The site to be bound on this isochorismatase-like domain-containing protein posed a mixed chemical problem. Small greasy patches lay among polar and charged groups, spread over helices and neighbouring loops. A nanobody had to cover the hydrocarbon while leaving the polar groups with partners or with water.

The target sequence: MNKGLIVLDVQYGLTSLRDVTVPIAKIQSVITIFEKMNWPIVFTKHLDQVNEESSLYYEKSANLEIVVDTGEHPILEKSKPSAFSNTELKKWLLDHQIEHVFIVGFNMEYCCLFTAINAEHEGFKVTLIEDAAGTVNTAETYEMKGLDIQDFIGSILNWSGCIEVLYMNEFKEQYT

The starting nanobody: EVQLVESGGGLVQAGGSLRLSCVASGIIDDLYFMAWYRQPPGNERDWVATIIRDRTNSADSVKGRFTVSRDNAKNTLYLQMNSLEPEDTATYYCWDAFEEIWGQGTLVTVSS

In silico complex, binder last:
Amino acid sequence: MNKGLIVLDVQYGLTSLRDVTVPIAKIQSVITIFEKMNWPIVFTKHLDQVNEESSLYYEKSANLEIVVDTGEHPILEKSKPSAFSNTELKKWLLDHQIEHVFIVGFNMEYCCLFTAINAEHEGFKVTLIEDAAGTVNTAETYEMKGLDIQDFIGSILNWSGCIEVLYMNEFKEQYT
Amino acid sequence: EVQLVESGGGLVQAGGSLRLSCVASGIIDDLYFMAWYRQPPGNERDWVATIIRDRTNSADSVKGRFTVSRDNAKNTLYLQMNSLEPEDTATYYCWDAFEEIWGQGTLVTVSS
């Protein structure tokens, strides 16, 4: 089954807001594995066109920069949570004959969630690598005391039976 | 095997400065995904600062006072701590997030 990686919104405007050292290192490890296996990789870059208070507002150019090495891999821009809002994504996936999409990046409960659901709806097999999907939001962001965002979103997706949710070590064991 | 060894801790008066070092040995990953954490006495380990490739970020409590840097020729990560406050008293740990390895820690005590 042909595999492709979508690396979502690993941008300075997000990564500068919180300690994201661990998910970033995991994201880089997944990228390195995909490059070693010669499996296709695409990055996304989120730009907010409307909210001037957004850390990713399109005029805040330094904030928009991707903080991991993108190499020669394509970068697709988007302004909505799902990366499929850029029609070039599905075209790229089909052009590379990708059947199985792997998702990493930020934020797990937003762009990762919406993109994973969209990819499944489009007929792809979908795996979210949970510890390589981070968030800069907290329980306080959502006014939900005690919320563990990653655990909650990972549980919902895993319980669906439609989206595979793996830790990095499970990904390595199962697919490499 | 990769090992991280911190040094440079000690006793310093409030308003003073210290530079911590974290020397990596063994298989080196270019120290691209490194962080400093600290554990105040009787408390949990808190994030201090991170260096990801060429970019740095730090906790609000130390922003403008602490600077993380890397010298790849010496396989060393640094934490320059200025304008130290008694609340900065902690054991400081170096973390290599790619290798998932902690150092042993170095104690910093800031007296008033």
């Amino acid at each position: 089954m042909n595999k492709g990686l979508i690396v979502l919104d690993v941008q300075y405007g997000l990564t500068s807001l919180r300690d994201v050292t661990v998910p970033i290192a995991k994201i880089q490890s997944v990228i390195t594995i995909f490059e070693k296996m010669n499996w296709p990789i695409v990055f996304t870059k989120h730009l907010d066109q409307v909210n001037e208070e957004s850390s990713l507002y399109y005029e805040k150019s330094a904030n928009l920069e991707i903080v991991v090495d993108t190499g020669e891999h394509p970068i697709l821009e988007k302004s909505k949570p799902s990366a499929f809002s850029n029609t070039e994504l599905k075209k790229w996936l089909l052009d590379h004959q990708i059947e199985h999409v792997f998702i990493v990046g930020f934020n797990m409960e937003y762009c990762c969630l919406f993109t994973a659901i969209n990819a499944e709806h489009e007929g792809f097999k979908v795996t979210l690598i949970e510890d390589a999907a981070g968030t800069v939001n907290t329980a306080e962001t959502y006014e939900m005391k005690g919320l563990d965002i990653q655990d909650f979103i990972g549980s919902i997706l895993n319980w669906s039976g439609c989206i595979e949710v793996l830790y990095m070590n499970e990904f390595k064991e199962q697919y490499t | 095997e990769v090992q991280l060894v911190e040094s440079g801790g000690g006793l310093v008066q409030a308003g003073g400065s210290l530079r911590l070092s974290c020397v990596a040995s063994g298989i080196i990953d270019d120290l691209y995904f490194m962080a400093w954490y600290r554990q105040p006495p009787g408390n949990e380990r808190d994030w201090v600062a991170t260096i990801i490739r060429d970019r740095t970020n730090s906790a609000d409590s130390v922003k403008g006072r602490f600077t993380v840097s890397r010298d790849n020729a010496k396989n060393t990560l640094y934490l320059q701590m200025n304008s130290l406050e008694p609340e900065d008293t902690a054991t400081y740990y170096c973390w290599d997030a790619f290798e998932e390895i902690w150092g042993q820690g170095t104690l910093v005590t800031v007296s008033s």

Residues are numbered sequentially along each chain, not by an antibody scheme. All the structures and outcomes here were computed, with designs judged at the modelled interface, and none was measured. Each mutant was built on the current lead and compared with it.

## Mutant 1

So here was the deal with N57->S and F98->Y: the mutant was predicted to bind better than the starting design. In CDR2, serine stayed against target S16 but gave up asparagine's hydrogen bond to that backbone. In CDR3, tyrosine touched target Q28 as well as S29, and binder T56 gained a backbone hydrogen bond to target Y12. These gains may have outweighed the lost bond, though neither replacement was tested alone. Both were carried forward.

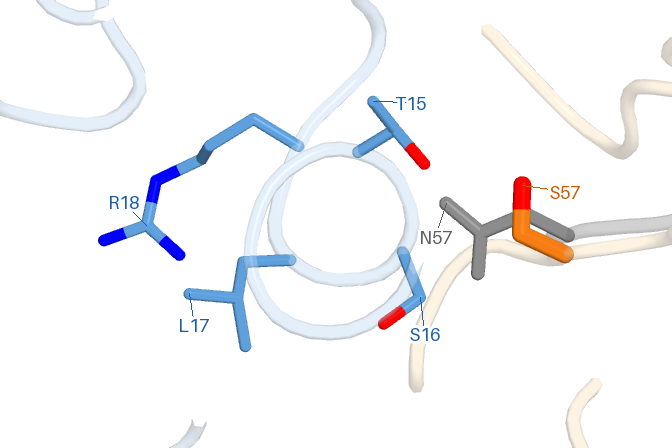
N57->S beside target T15, S16, L17 and R18, with the old side chain gray, the new one orange and the target's residues blue. Here and below, any dashes link polar atoms that lie close in one sampled model; the description keeps to bonds found in a majority of the models.

## Mutant 2

Carrying T50->L, I52->M and R53->K in CDR2, the binder formed a far weaker predicted interaction than the current lead. The lead's T50 had hydrogen-bonded to target T21, I52 had touched I24 and V67, and R53 had formed a salt bridge with D69. Leucine lacks threonine's hydroxyl, but the mutant could not be placed reliably on the target, so no particular lost contact could be blamed. It was discarded.

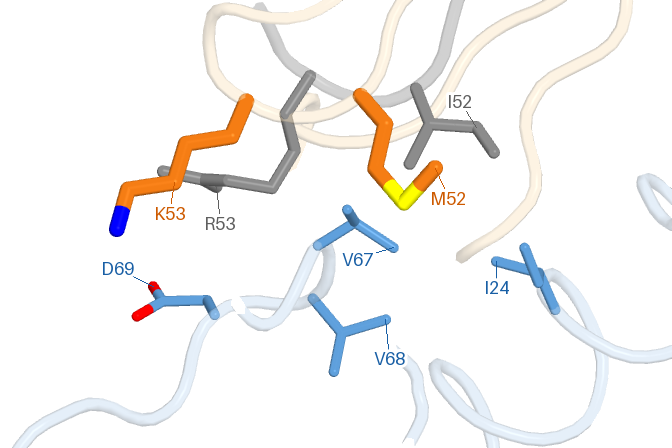
I52->M and R53->K with target I24, V67, V68 and D69.

## Mutant 3

With T56->Q, A97->L and Y98->R introduced, predicted affinity fell steeply. Glutamine kept the bond to target Y12, as a backbone interaction allows. In CDR3, leucine reached from target T21 to I24, while arginine kept Q28 but lost S29. Binder F33 shifted from I24 and A25 toward V68, and binder T50 lost packing against T21. The added bulk may have crowded these neighbours off the helix, and the lead stayed unchanged.

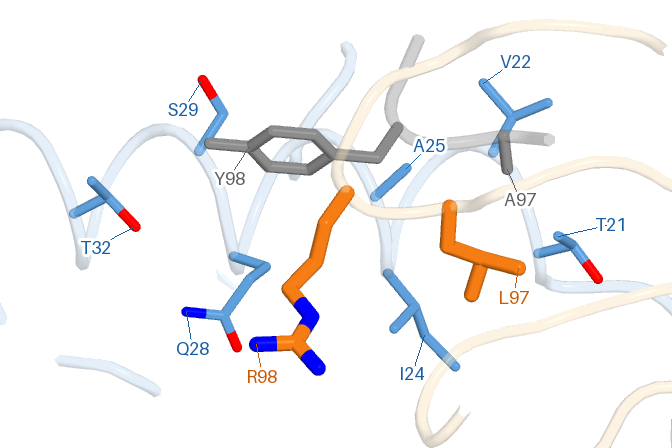
A97->L and Y98->R with target T21, I24, A25, Q28 and S29.

## Mutant 4

With R55->F in place, the modelled binder appeared to outbind the current lead. This lone CDR2 replacement surrendered a salt bridge to target E65, but the ring still lay against Y12 and E65 and added V67. Covering that partly hydrophobic patch was probably worth more than the ion pair. Elsewhere, binder Y32 gained a hydrogen bond to the target's D69 backbone, and binder F33 and W95 met T21, while some contacts with T21, Q28 and S29 lapsed. F55 was kept.

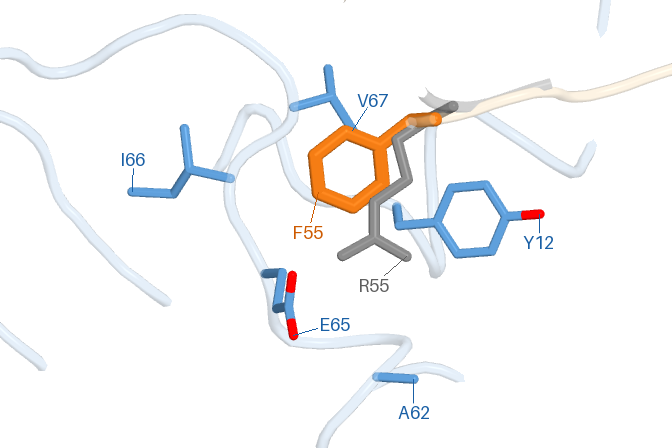
R55->F with target Y12, E65, I66 and V67.

## Mutant 5

Where F33->S, R53->N and F55->N were made, predicted affinity dropped sharply. In CDR1, serine retained only A25 from phenylalanine's target contacts with T21, I24 and A25. Binder R53 had hydrogen-bonded to the backbone of target I66, V67 and V68, whereas asparagine held nothing consistently. N55 kept only V67, and binder Y32 and T56 lost their hydrogen bonds. Three smaller, polar residues apparently stripped too much from the interface, and none was retained.

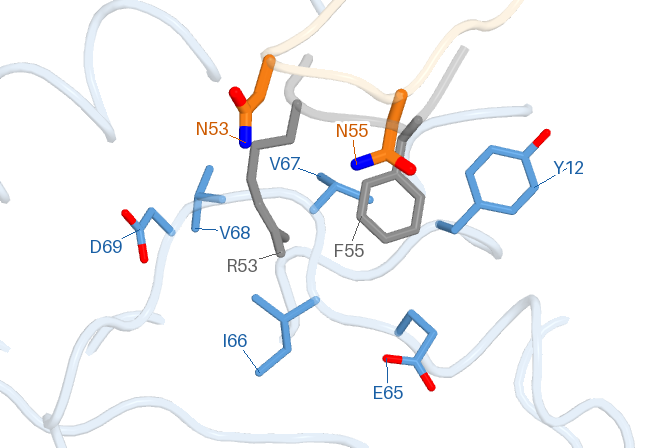
R53->N and F55->N with target Y12 and E65 through D69.

## Mutant 6

The mutant with Y32->W and F55->P was predicted to bind far worse. Tryptophan in CDR1 lost tyrosine's hydrogen bond to the target's D69 backbone. Proline still touched target Y12 and V67 but no longer E65. It offers less surface than phenylalanine and constrains the backbone, which may have disturbed CDR2, although the two effects were not separated. The lead stood.

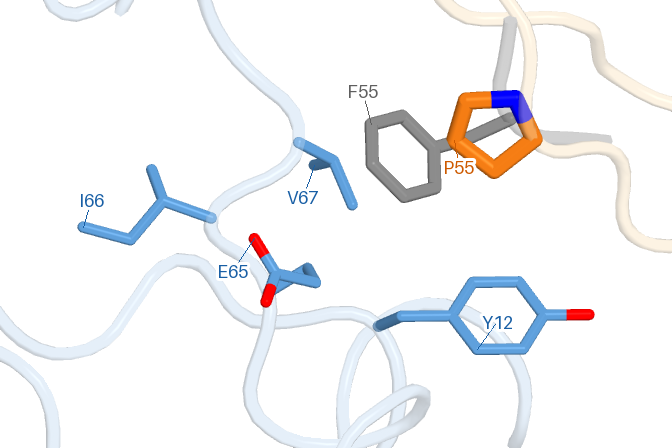
F55->P with target Y12, E65, I66 and V67.

## Mutant 7

Carrying I28->L, Y32->S and F33->V in CDR1, the binder formed a stronger predicted interaction than the current lead. Binder position 28 had no lasting contact before or after. Serine gave up the bond to target D69, which evidently was dispensable, and valine kept I24 and A25 while releasing T21. Meanwhile binder L31 reached target Q28, and Y98 met Q28 and S29. A slimmer CDR1 may have let its neighbours settle against the helix. All three replacements went forward.

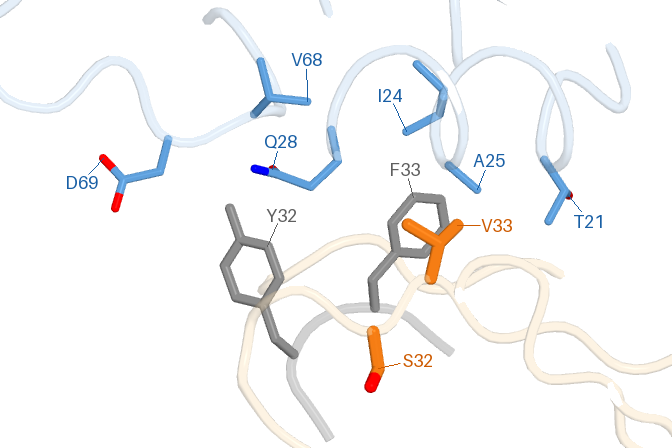
F33->V and Y32->S with target T21, I24, A25, Q28 and D69.

## Mutant 8

With I52->V, D54->R and Y98->V introduced, predicted affinity rose. V52 kept target I24 but lost V67. Aspartate at binder position 54 had made no lasting contact, whereas arginine formed a salt bridge with target E65. V98 exchanged target S29 for A25 while keeping Q28, bringing a compact hydrophobic group against alanine. The trio was adopted with the credit unresolved, despite binder D30 now lying near the like-charged target D69.

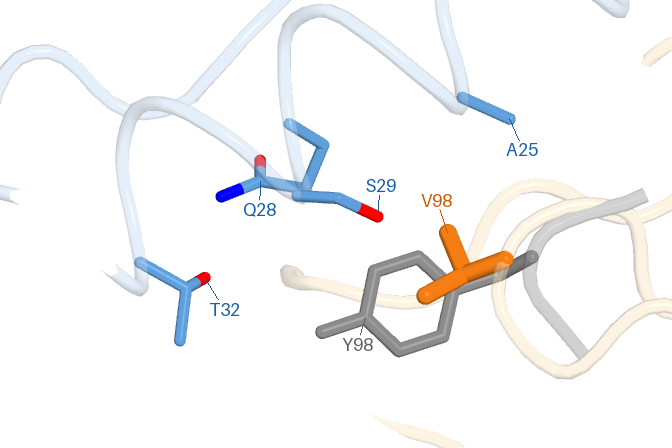
Y98->V with target A25, Q28, S29 and T32.

## Mutant 9

With L31->F, R54->V and T56->A in place, the modelled binder appeared to match the current lead. F31 added target D69 to its Q28 contact, and A56 kept the backbone bond to Y12. V54 lost the E65 salt bridge, so that pair was either worth little or compensated by the other replacements. The lead was retained.

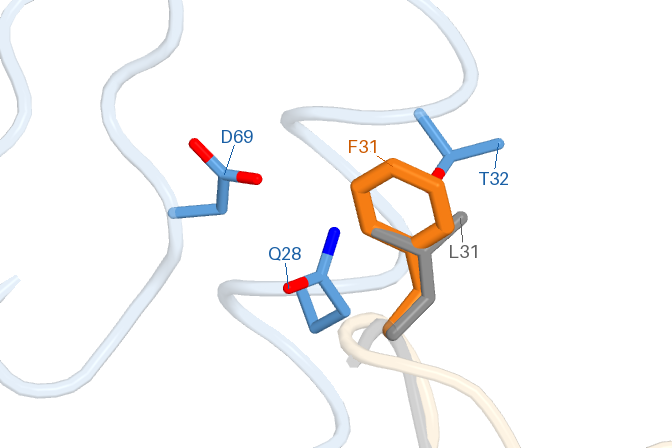
L31->F with target Q28, T32 and D69.

## Mutant 10

Where L31->G and E100->S were made, predicted affinity was roughly preserved. Glycine only grazed target Q28, and serine in CDR3 gave up the salt bridge to target K26. Neither contact seemed essential, perhaps because water competes well for such polar partners. Neither replacement was kept.

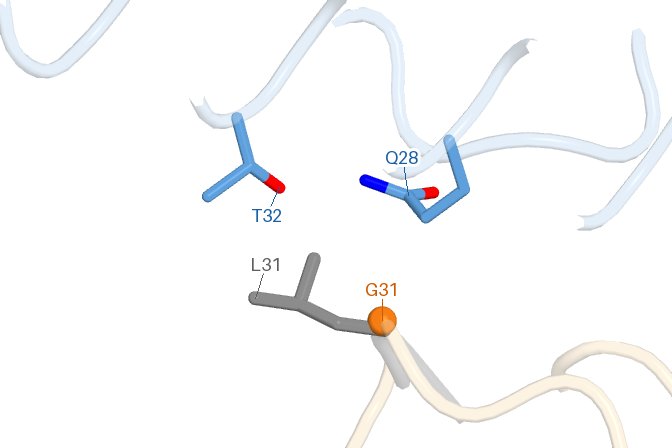
L31->G with target Q28 and T32.

## Mutant 11

The V98->I mutant was predicted to bind about as well as the current lead. Isoleucine touched the same target residues, A25 and Q28. The extra carbon apparently fitted without finding anything new, so valine stayed.

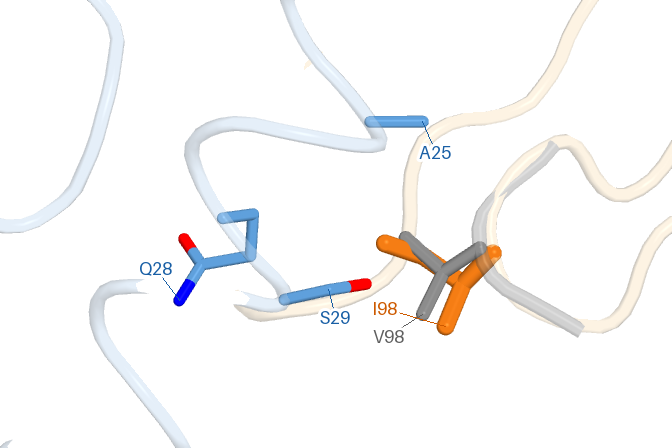
V98->I with target A25, Q28 and S29.

## Mutant 12

Carrying R53->N, W95->S and V98->A, the binder formed a weaker predicted interaction than the current lead. Asparagine lost arginine's hydrogen bonds to the target backbone and only brushed V67, V68 and D69. In CDR3, serine abandoned tryptophan's contacts with target T21 and V22, while alanine just skimmed A25 and S29. All three side chains seemed too short to fill their places. Binder D30 no longer lay near target D69, but the mutant was still set aside.

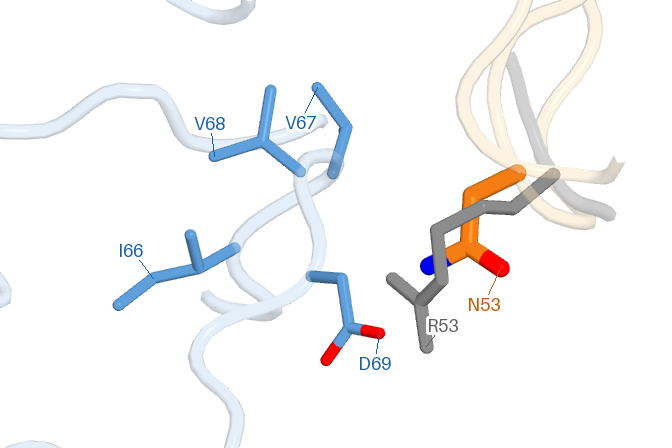
R53->N with target I66, V67, V68 and D69.

## Mutant 13

With V33->F introduced, predicted affinity fell. The restored ring touched target Q28 in addition to I24 and A25, but binder L31 lost Q28 and binder V98 lost A25. The large side chain probably displaced its neighbours, a cost not repaid by separating binder D30 from target D69. This single replacement isolated a preference for valine in this setting, and V33 stayed.

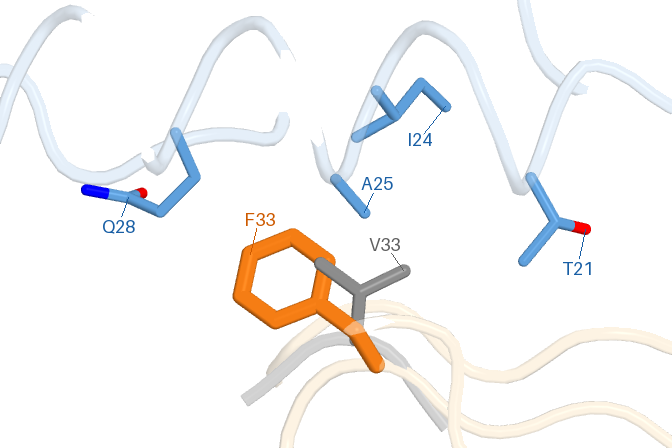
V33->F with target T21, I24, A25 and Q28.

## Mutant 14

With A35->S, R54->K and A97->V in place, the modelled binder appeared to fall far short of the current lead. S35 in CDR1 grazed target T21 as alanine had, and K54 kept the E65 salt bridge. V97 pressed against target T21, V22 and A25, where alanine had made only light contact, while binder V33 lost I24 and W95 lost T21. As with leucine earlier, crowding at position 97 was a plausible but unisolated cause. The lead stood.

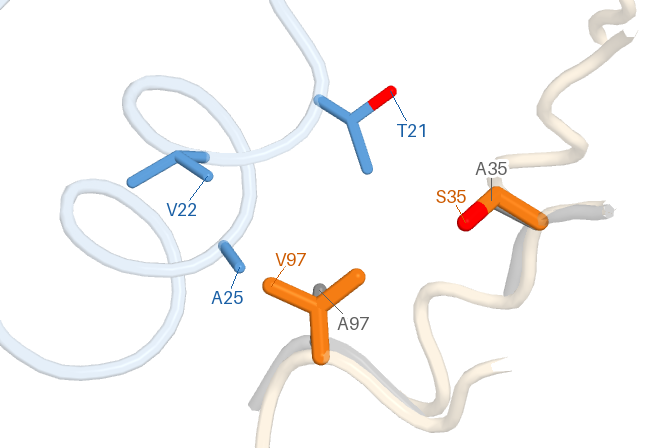
A97->V and A35->S with target T21, V22 and A25.

## Mutant 15

Where L31->K, T56->L and V98->I were made, predicted affinity changed little. K31 kept target Q28 and added a salt bridge to E35. L56 preserved the backbone bond to Y12, and I98 again touched A25 and Q28. The new ion pair brought no evident net benefit, and the mutant was not adopted.

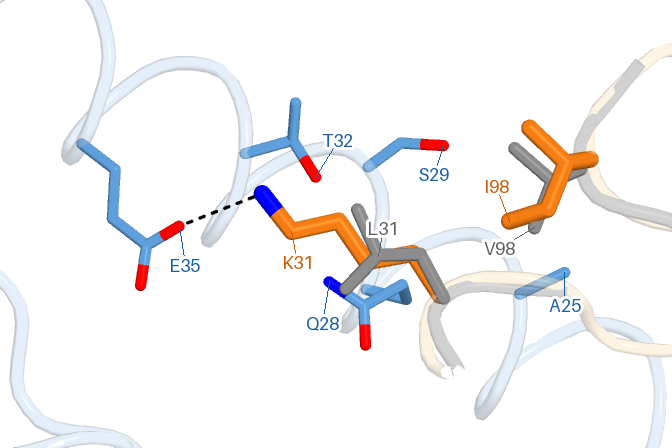
V98->I and L31->K with target A25, Q28, S29, T32 and E35.

## Mutant 16

The mutant with D29->V and V98->I was predicted to bind about the same. Position 29 in CDR1 made no lasting contact either way, and I98 kept target A25 and Q28. Binder D30 no longer sat near target D69, but binder L31 lost Q28. These shifts were either minor or offsetting, and the lead remained.

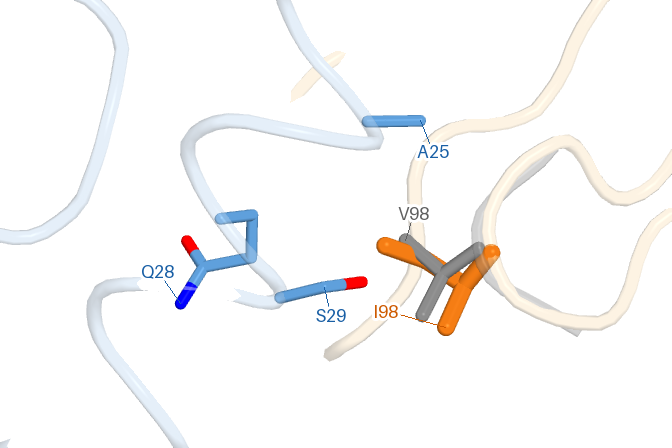
V98->I with target A25, Q28 and S29.

## What the predictions favored

The best design was mutant 8, with a confidently modelled interface and far better predicted binding than the start. It carried I28->L, Y32->S, F33->V, I52->V, D54->R, R55->F, N57->S and F98->V.

Its sequence: EVQLVESGGGLVQAGGSLRLSCVASGILDDLSVMAWYRQPPGNERDWVATIVRRFTSSADSVKGRFTVSRDNAKNTLYLQMNSLEPEDTATYYCWDAVEEIWGQGTLVTVSS

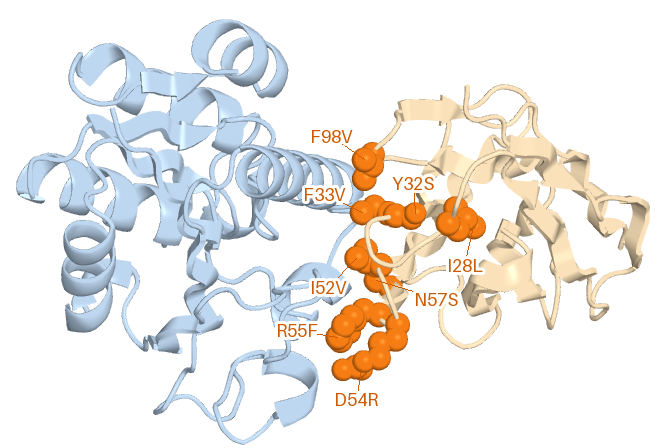
The whole final complex, with the target pale blue, the binder pale orange and side chains that differ from the start as orange spheres.

Along the target's T21 to Q28 helix, the predictions favored compact hydrophobic side chains: valine at binder position 33, and valine or isoleucine at 98. Binder V52, W95 and the hydrogen-bonding T50 completed that face. Framework Y37 and W47 met target D19 and R18, but were never varied.

Beside the target's E65 to D69 loop, the predictions favored phenylalanine at binder position 55, covering Y12 and V67, and arginine at 53, bonding to the loop backbone. Every mutant that lost R53 fared worse, although each carried other replacements too.

Binder positions 31, 54, 56 and 100 tolerated varied side chains, and their salt bridges, where present, showed little clear value. The predictions argued against bulk at 33, and more tentatively against enlarging A97 or putting small polar residues in place of the hydrophobic contacts. Above all, they favored side chains that fitted without pushing their neighbours off the target.